The binder covers a largely helical face of a MafI family immunity protein from Sphingobacterium, where glutamates lie among tyrosines and aliphatic side chains. It is an antibody Fv, and the target sequence may be just one domain of the protein.

Target: MDFEEVNRILFFTKKENIIINTLKSLLSNALLLGVKMECKLIVEEYIKYNEFGLAFEHIVYELGENDIRITNEFYFDLKKIADLMEINEDEYRPMLLKLIS

Starting design: VH: DVQLQESGPSLVKPSQTLSLTCSVTGDTSLAPHFSWIRKFPGNRLEYMGYVNPMGIARYNPSLKSRISITRDTSKNQYYLDLNSVTTEDTATYYCANRPLRYWGQGTLVTVSA VL: DIVLTQSPATLSVTPGNSVSLSCRASQSVGSNVHWYQQKSHESPRLLIKAASSLESGIPSRFSGSGSGTDFTLSINSVETEDFGMYFCQQSNYGSTTFGGGTKLEIK

Here is the predicted structure of the unmutated complex.
């Protein structure tokens, strides 16, 4: 394994850890806002199986289905993780803008 | 746990639409995403796509022009429609949740004149 | 498109011996590789998730390792029930692909 290959592995590992930690933080904040325990179980399983996109989508789905109010700061934090995961803002913005109070 | 079972025709003629149903039983409250996968003769697996709890599907780009995956939440059923089939679509079709933890038994579909 | 190349295509082993199966990705997938077993006339069964995490109910003689592009499934002391097909799978964002499989057969 050469030096450039080691650097690529370290970069990807850092990106995965950032995604995992940010999703866990986002989930924790969503739970404080009133998202149900079933959502926590589902999202944690998705993270365990590296289904980070599904974890993100499910948090958005639960916020919208339960009409849970969010802050601009929460939306911005969510947008940061979506951008890192290359998720198009159009997939979540229409639903989440309605929830900003 | 979740149990899945595929159903539908075992023989389809070329140019027709292949339509399959996945019936899901058990505790589905913790399994909101469902997938279709197929295994060709020669043991090659192909992921076809999934549908989310909002009914929005994501498809394998190679199939996007002719595939539809839908759901009926009230029946706990998930559907695959594959249009304009050819003999190349002969395969065993599986439904599964995602992250592909629970699989149905599979159903063989032969496309033949 | 991420291509997963499994090698060897067929691996013959005497029960009691240990084996390693290879899966190589065409580009880095981090730890996003999963391993499945499929015996004749059965559905695939998840063995290893996220490169190295053993799925609940799977015997501890199965283990996974690797990250980036090179992944290995190891079976310590192969048992007669272990013969069959083994597939790797990646689920990088918006893309899900399987390897071509390795057939594990009795020597």
């Amino acid at each position: 394994m050469d030096f450039e290959e080691v650097n690529r592995i370290l970069f990807f590992t850092k990106k995965e850890n950032i995604i995992i930690n940010t999703l866990k933080s986002l989930l924790s904040n969503a739970l404080l806002l009133g998202v149900k325990m079933e959502c926590k179980l589902i999202v944690e399983e998705y993270i365990k199986y590296n289904e980070f996109g599904l974890a993100f989508e499910h948090i958005v789905y639960e916020l919208g289905e339960n009409d849970i109010r969010i802050t601009n700061e929460f939306y911005f934090d969510l947008k940061k993780i979506a951008d890192l995961m290359e998720i198009n803002e159009d997939e979540y913005r229409p639903m989440l803008l309605k929830l900003i109070s | 746990d979740v149990q899945l079972q595929e159903s539908g025709p075992s023989l389809v003629k070329p140019s027709q639409t292949l339509s399959l149903t996945c019936s899901v039983t058990g505790d589905t409250s913790l399994a909101p995403h469902f997938s279709w996968i197929r295994k060709f003769p020669g043991n090659r697996l192909e992921y076809m796509g999934y549908v989310n709890p909002m009914g929005i599907a994501r498809y394998n780009p190679s199939l996007k022009s002719r595939i539809s995956i839908t759901r009926d939440t009230s029946k706990n059923q998930y559907y695959l429609d594959l249009n304009s089939v050819t003999t190349e679509d002969t395969a065993t079709y599986y439904c599964a949740n995602r992250p592909l933890r629970y699989w149905g038994q599979g159903t063989l579909v032969t496309v033949s004149a | 498109d991420i291509v997963l190349t499994q090698s060897p295509a067929t691996l013959s082993v005497t029960p009691g011996n240990s084996v390693s199966l290879s899966c190589r990705a065409s580009q880095s997938v981090g730890s996003n590789v999963h391993w499945y077993q499929q015996k004749s006339h059965e559905s695939p069964r998840l063995l290893i998730k996220a490169a190295s995490s053993l799925e609940s109910g799977i015997p501890s003689r199965f283990s996974g390792s690797g990250s980036g592009t090179d992944f290995t499934l190891s079976i310590n002391s192969v048992e007669t029930e272990d013969f069959g097909m083994y597939f790797c799978q990646q689920s990088n964002y918006g893309s899900t692909t399987f390897g071509g499989g390795t057939k594990l057969e009795i020597k």

All structures and binding changes here are computational predictions, not observations. Binder residues carry H: for the heavy chain or L: for the light chain, and target residues have no prefix. Numbering runs sequentially along each chain rather than following an antibody scheme. The parent sequence is the best design at the time of each comparison.

## Variant 1: H:52 and H:98

The substitutions are N to T at position H:52 and R to H at position H:98. H:N52 only grazes E57, while H:R98, in CDR-H3, forms a salt bridge with E51 and rests against L54. Modeled together, they appear to impair binding. The threonine stays marginal, and the histidine turns to Y49 and hydrogen-bonds to E45. Losing the E51 salt bridge is a likely cost, though neither change is tested alone.

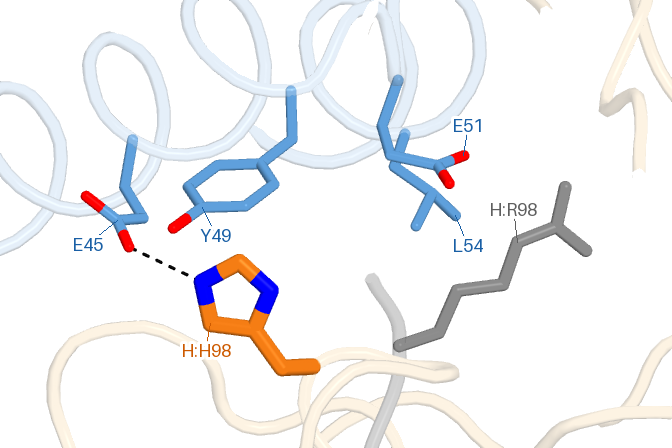
R to H at H:98 with E45, Y49, E51 and L54; in the close-ups, the old side chain is gray, the new one orange and target residues blue. Here and below, any dashes link polar atoms that lie close in one sampled model; only those that persist from model to model count as bonds in the text.

## Variant 2: H:58, H:98 and L:31

This variant combines R to Y at position H:58, R to G at position H:98 and S to W at position L:31. H:R58 pairs with E57 and E91, H:R98 with E51, and L:S31 hydrogen-bonds to E16 and N50. The predicted verdict is a greatly impaired binder. H:Y58 offers its glutamates only hydrogen bonds, and H:G98 loses contact. L:W31 spreads over T13, E16, N17 and I20, which probably cannot make up for removing positive charge from an acidic site.

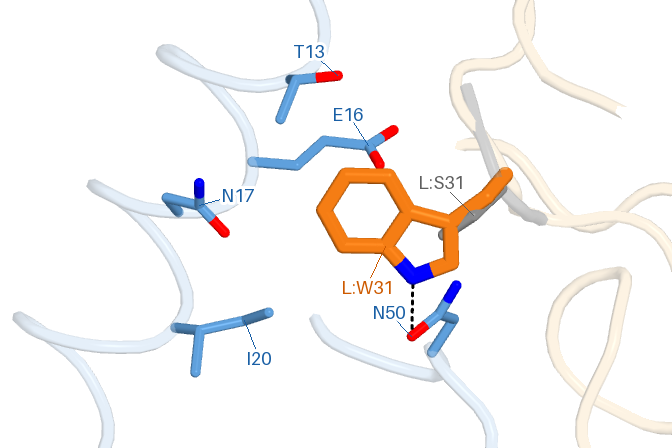
S to W at L:31 with T13, E16, N17, I20 and N50.

## Variant 3: L:34

The substitution is H to Y at position L:34, a CDR-L1 residue that just brushes Y49. With it present, the binder's hold is expected to loosen. The tyrosine hydrogen-bonds to the Y49 backbone, and its neighbors gain contacts with N50, but L:S31 loses its backbone bond to N50 and H:P32 leaves H58. The larger ring may disturb the surrounding fit.

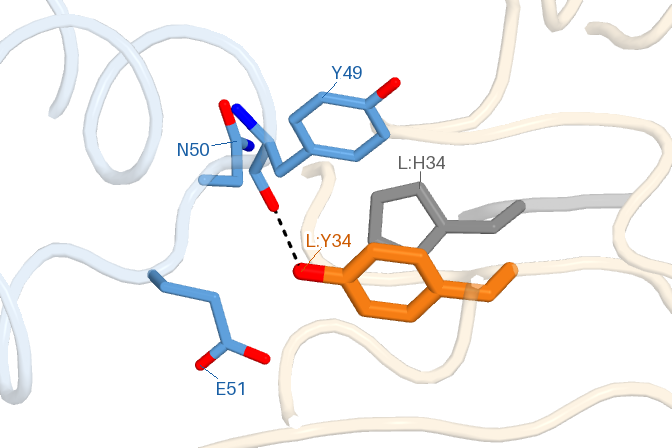
H to Y at L:34 with Y49, N50 and E51.

## Variant 4: H:58 and L:49

Here R to N at position H:58 accompanies K to E at position L:49. The arginine bridges E57 and E91, and the framework lysine lies against K48 and Y49. For predicted binding, the pair is strongly detrimental. H:N58 no longer engages the target, and L:E49 hydrogen-bonds to Y49 while L:E55 loses its grip on that ring. Both substitutions make the binder more negative, which probably suits this surface poorly.

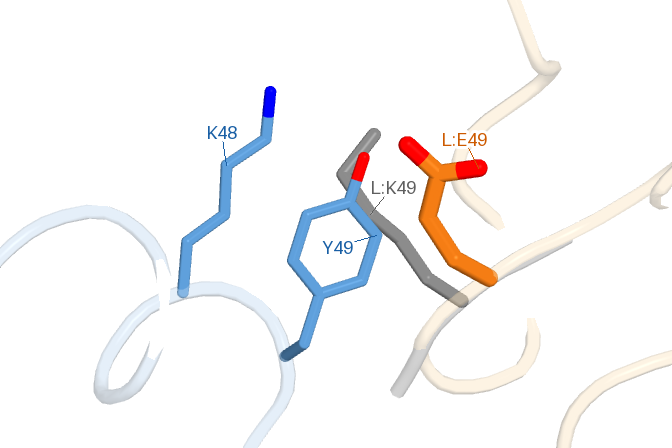
K to E at L:49 with K48 and Y49.

## Variant 5: H:50

The change is Y to W at position H:50, where the CDR-H2 tyrosine touches L54 and hydrogen-bonds to E57. Modeled binding appears essentially unaffected. Tryptophan keeps the L54 contact without the hydrogen bond, suggesting that the aromatic surface matters more than the hydroxyl. The parent sequence stays.

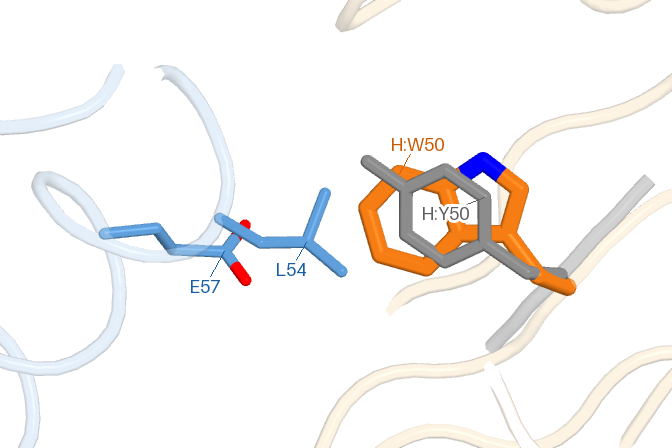
Y to W at H:50 with L54 and E57.

## Variant 6: L:28

This variant has S to D at position L:28, which sits at the fringe of F12. It is predicted to be an equivalent binder and is not carried forward. Aspartate settles against F12, and its charge is presumably tolerated because this spot is peripheral.

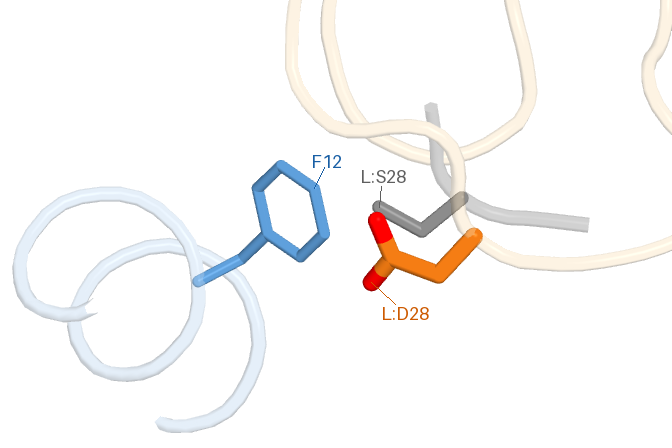
S to D at L:28 with F12.

## Variant 7: H:54

The substitution is M to S at position H:54, where the CDR-H2 methionine leans on Y61 and M95. With serine in place, the computed hold tightens, and this becomes the parent sequence. Serine only skims Y61, so the contacts do not explain the gain. A small polar residue may be easier to accommodate here than a flexible hydrophobic one.

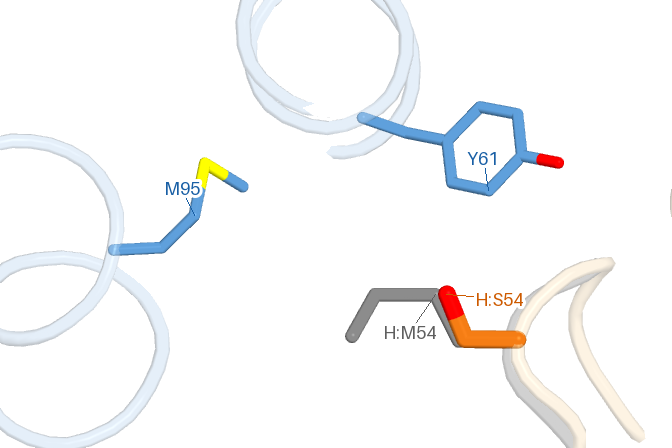
M to S at H:54 with Y61 and M95.

## Variant 8: H:33, H:56 and L:94

The substitutions are H to Y at position H:33, I to T at position H:56 and G to R at position L:94. H:H33 touches L54 and hydrogen-bonds to Y46 and E57, while the other residues make no lasting contact. For predicted binding, the combination is beneficial, and all three enter the parent sequence.

H:Y33 lies across Y46, L54, E57 and H58, hydrogen-bonding to H58. L:R94 reaches from CDR-L3 over G53 and I87 to form salt bridges with E57 and E91, and H:T56 remains out of contact. H:Y50 and H:N52 also gain hydrogen bonds to E57. Fuller aromatic coverage and added charge pairing are both plausible causes, but their shares cannot be separated.

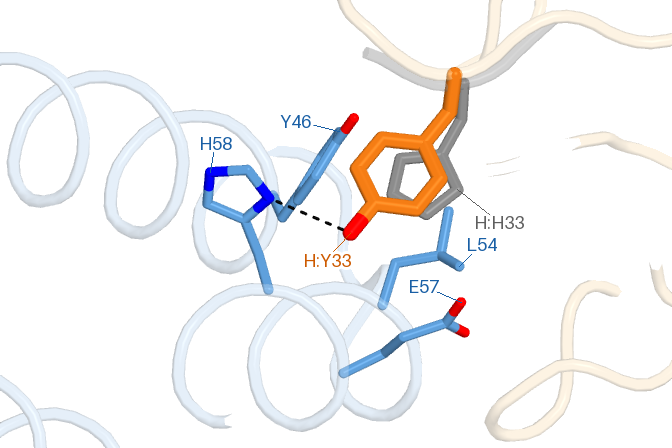
H to Y at H:33 with Y46, L54, E57 and H58.

## Variant 9: L:32

The change is N to K at position L:32, whose amide hydrogen-bonds to N50. In the model, it appears to impair binding. Lysine moves onto F52 without finding a salt bridge, and H:R101 loses its contacts with Y49. An unpaired charge seems a poor exchange for the N50 bond, even on an acidic target.

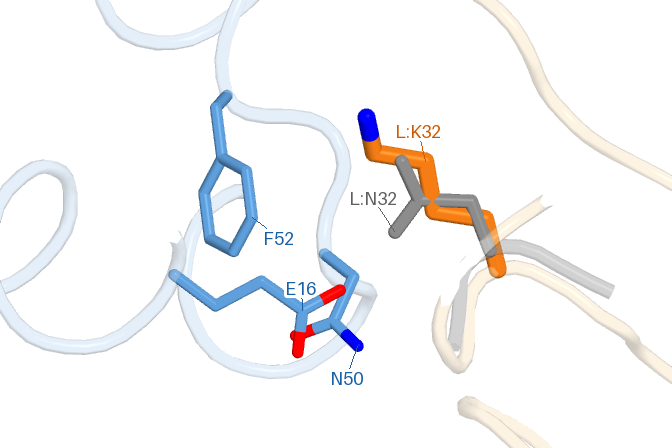
N to K at L:32 with E16, N50 and F52.

## Variant 10: H:99

This variant has P to I at position H:99, where the CDR-H3 proline nestles among Y46, Y49 and E51. The prediction is an impaired binder. Isoleucine keeps both tyrosines and trades E51 for E45, while H:Y33 and H:Y50 lose L54. Proline's compact, rigid ring may hold the loop in a shape that lets these aromatics seat properly.

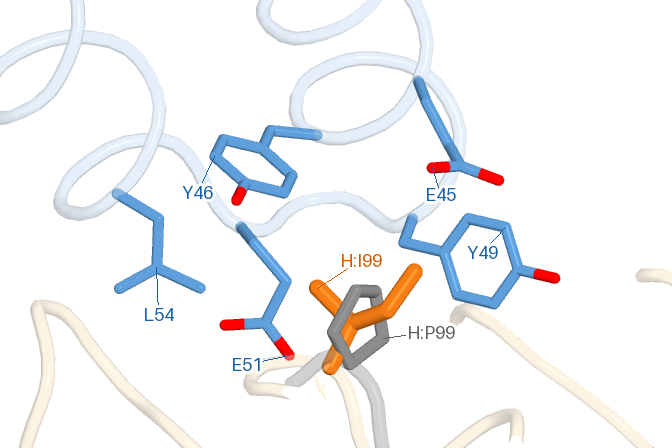
P to I at H:99 with E45, Y46, Y49, E51 and L54.

## Variant 11: H:101

The substitution is R to K at position H:101. The arginine forms a salt bridge with E45 and both touches and hydrogen-bonds to Y49. With lysine there, the hold is expected to stay about the same, and the parent sequence is retained. The salt bridge survives and the Y49 contacts do not, suggesting that charge is the main requirement.

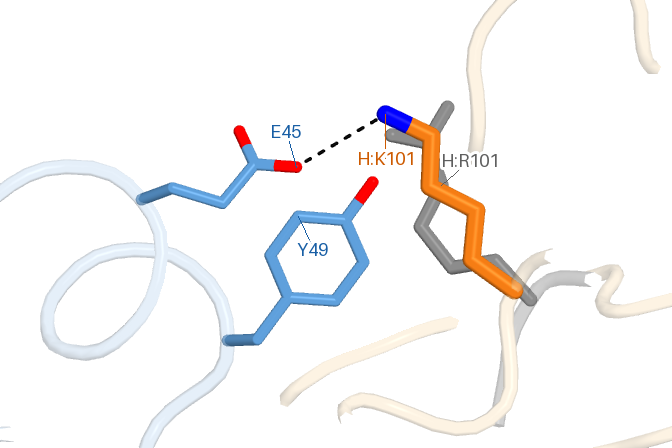
R to K at H:101 with E45 and Y49.

## Variant 12: H:52, L:28 and L:30

This variant combines N to F at position H:52, S to Y at position L:28 and G to A at position L:30. H:N52 hydrogen-bonds to E57, L:S28 touches F12, and L:G30 grazes E16. For computed binding, the set is strongly detrimental. L:Y28 extends to I9 and L:A30 stays marginal. H:F52 sits against E57 with no hydrogen bond, while H:Y33 loses E57 and H:Y50 loses L54. Crowding a carboxylate with a nonpolar ring is a plausible cause, though it is not isolated.

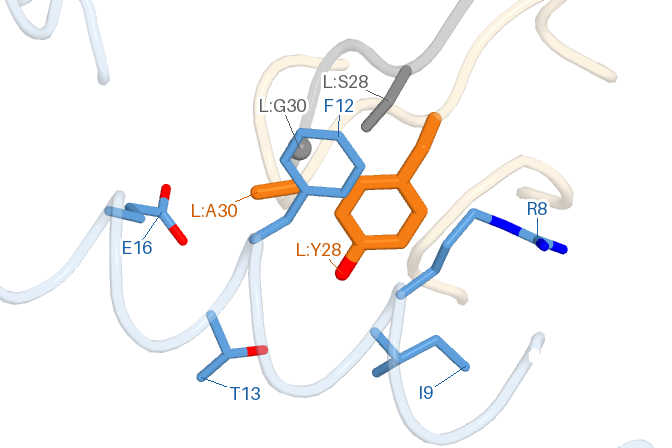
S to Y at L:28 and G to A at L:30 with R8, I9, F12, T13 and E16.

## Variant 13: H:53, H:101 and L:94

The substitutions are P to R at position H:53, R to W at position H:101 and R to K at position L:94. H:P53 rests on Y61, H:R101 pairs with E45, and L:R94 pairs with E57 and E91. Modeled together, they appear to impair binding severely, and the binder shifts on the target. H:R53 finds E38 and L:K94 finds E86, while H:W101 lies against E45 and Y49 with no charge to offer. The new salt bridges apparently cannot replace the original ones.

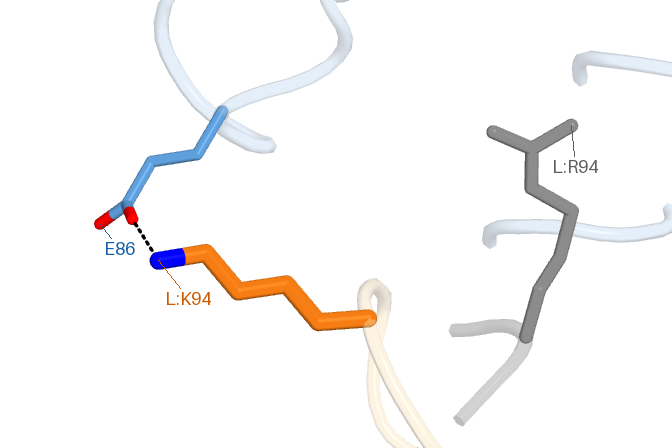
R to K at L:94 with E86, the old binder laid onto the new pose.

## Variant 14: H:33, H:52 and H:98

This variant has Y to F at position H:33, N to Y at position H:52 and R to Q at position H:98. The old side chains bond to H58, E57 and E51, respectively. The predicted result is a much weaker binder. H:F33 keeps Y46 and L54 but loses E57 and H58, and H:Q98 keeps only L54. H:Y52 reaches Y61 and the backbone of E57 and H58. The missing hydroxyl, missing charge and added bulk could each contribute.

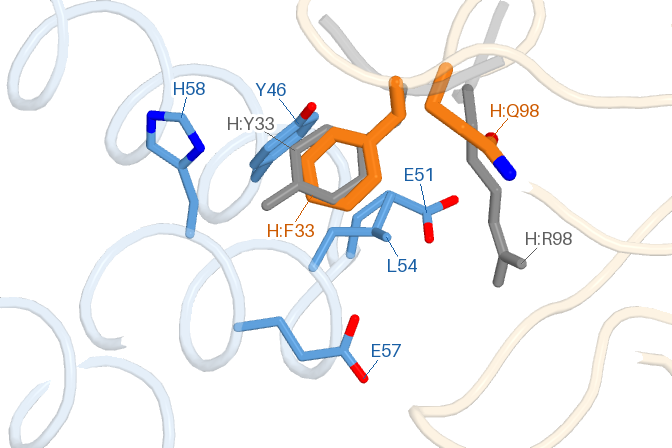
Y to F at H:33 and R to Q at H:98 with Y46, E51, L54, E57 and H58.

## Variant 15: H:98, L:31 and L:91

Here R to Y at position H:98 joins S to I at position L:31 and S to H at position L:91. H:R98 pairs with E51, L:S31 bonds to E16 and N50, and L:S91 skims N50 and E51. With all three present, the hold is expected to loosen sharply. H:Y98 and L:H91 both hydrogen-bond to E51, but L:I31 loses the serine's bonds and H:R101 loses its E45 salt bridge. Hydrogen bonds to E51 seem insufficient to offset these losses.

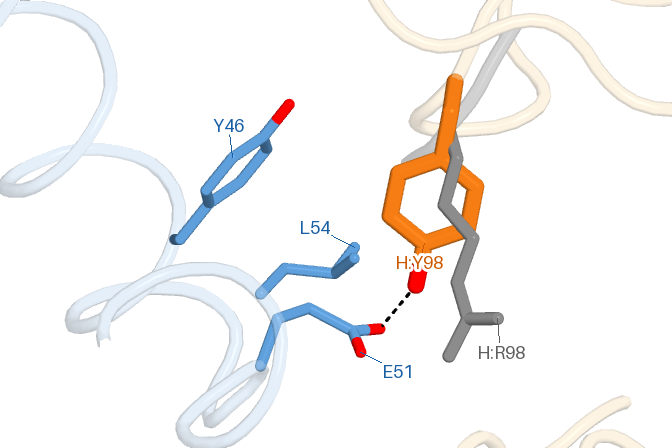
R to Y at H:98 with Y46, E51 and L54.

## Variant 16: H:32 and H:53

The substitutions are P to A at position H:32 and P to T at position H:53, where the prolines touch I42 and Y61, respectively. For predicted binding, the pair is neutral, and the parent sequence stands. Alanine keeps I42, threonine moves to H58, and H:S54 gains a hydrogen bond to E65. Small replacements seem able to preserve enough of the fit.

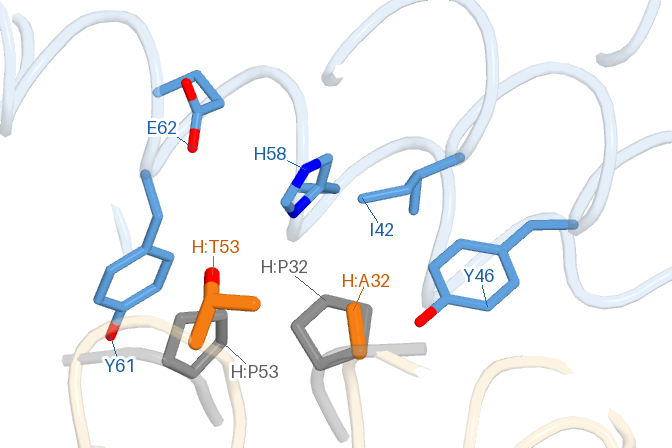
P to A at H:32 and P to T at H:53 with I42, Y46, H58, Y61 and E62.

## Variant 17: L:31, L:32 and L:91

This variant combines S to G at position L:31, N to H at position L:32 and S to K at position L:91. L:S31 bonds to E16 and N50, L:N32 bonds to N50, and L:S91 lies at the edge of N50 and E51. Modeled binding appears about unchanged, so none is adopted. L:G31 bonds to N50 through its backbone, L:H32 touches F12 and F52 and takes over bonding to E16, and L:K91 forms a salt bridge with E51. The new interactions probably balance the lost ones.

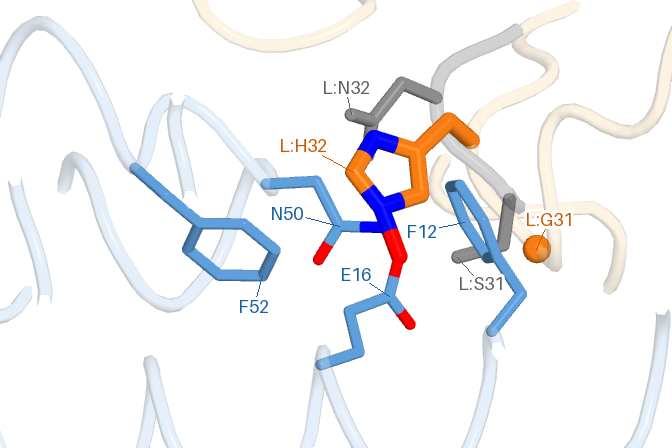
N to H at L:32 and S to G at L:31 with F12, E16, N50 and F52.

## Variant 18: H:31 and L:95

The substitutions are A to L at position H:31 and S to L at position L:95, where neither residue holds a contact with the target. The predicted verdict is an improved binder, and both are kept. Neither leucine engages the target either. Elsewhere, H:L30 gains E38, H:P32 gains H58 and L:S91 bonds to the N50 backbone, while L:Y93 loses I19 and M85. The contacts give no clear explanation, though an indirect effect on loop shape is possible.

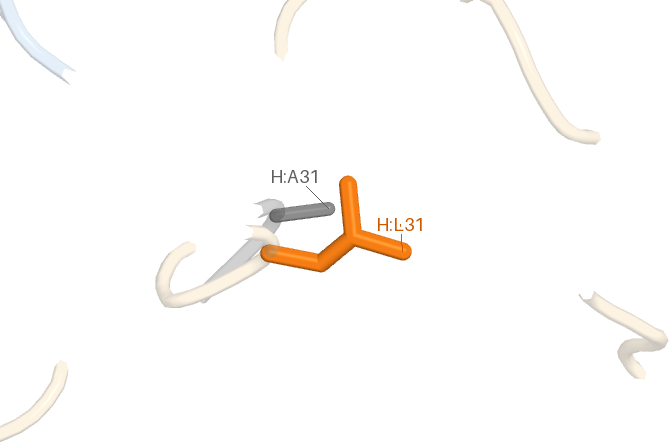
A to L at H:31, with no target residue close enough to be drawn.

## The resulting design

Variant 18 is the best design overall, with a confidently modeled interface and far better predicted binding than the start. It carries H:L31, H:Y33, H:S54, H:T56, L:R94 and L:L95.

Final design: VH: DVQLQESGPSLVKPSQTLSLTCSVTGDTSLLPYFSWIRKFPGNRLEYMGYVNPSGTARYNPSLKSRISITRDTSKNQYYLDLNSVTTEDTATYYCANRPLRYWGQGTLVTVSA VL: DIVLTQSPATLSVTPGNSVSLSCRASQSVGSNVHWYQQKSHESPRLLIKAASSLESGIPSRFSGSGSGTDFTLSINSVETEDFGMYFCQQSNYRLTTFGGGTKLEIK

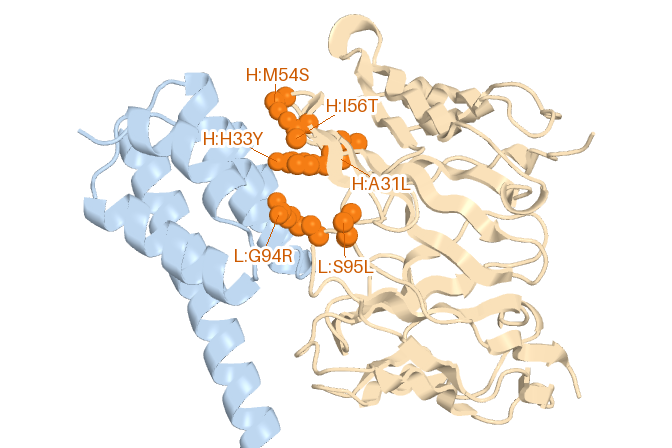
The whole final complex, with the target pale blue, the binder pale orange and side chains that differ from the start as orange spheres.

## What this target wants

The predictions favor positive charges placed against particular glutamates: arginines at H:58 and L:94 for E57 and E91, arginine at H:98 for E51, and arginine or lysine at H:101 for E45. Every variant that removes one of these charges is predicted to bind worse, although each also carries other substitutions.

Between the charges, the models favor rings over Y46, L54 and H58, with tyrosine at H:33, tyrosine or tryptophan at H:50, and proline at H:99 beside Y49. H:L30 covers E38, L41 and I42, while L:L46, L:K49 and L:E55 surround Y49. Small polar residues suit the rest: asparagine at H:52 for E57, serine at H:54 near Y61, and hydrogen-bonding partners for E16 and N50 at L:31 and L:32. The leucines at H:31 and L:95 are favored as a pair, despite making no direct contact.

The predictions argue against tyrosine at L:34, lysine at L:32 and isoleucine at H:99. Less directly, they also argue against large aromatics at H:52, hydrophobic bulk at L:31, and trading established salt bridges for extra contact elsewhere.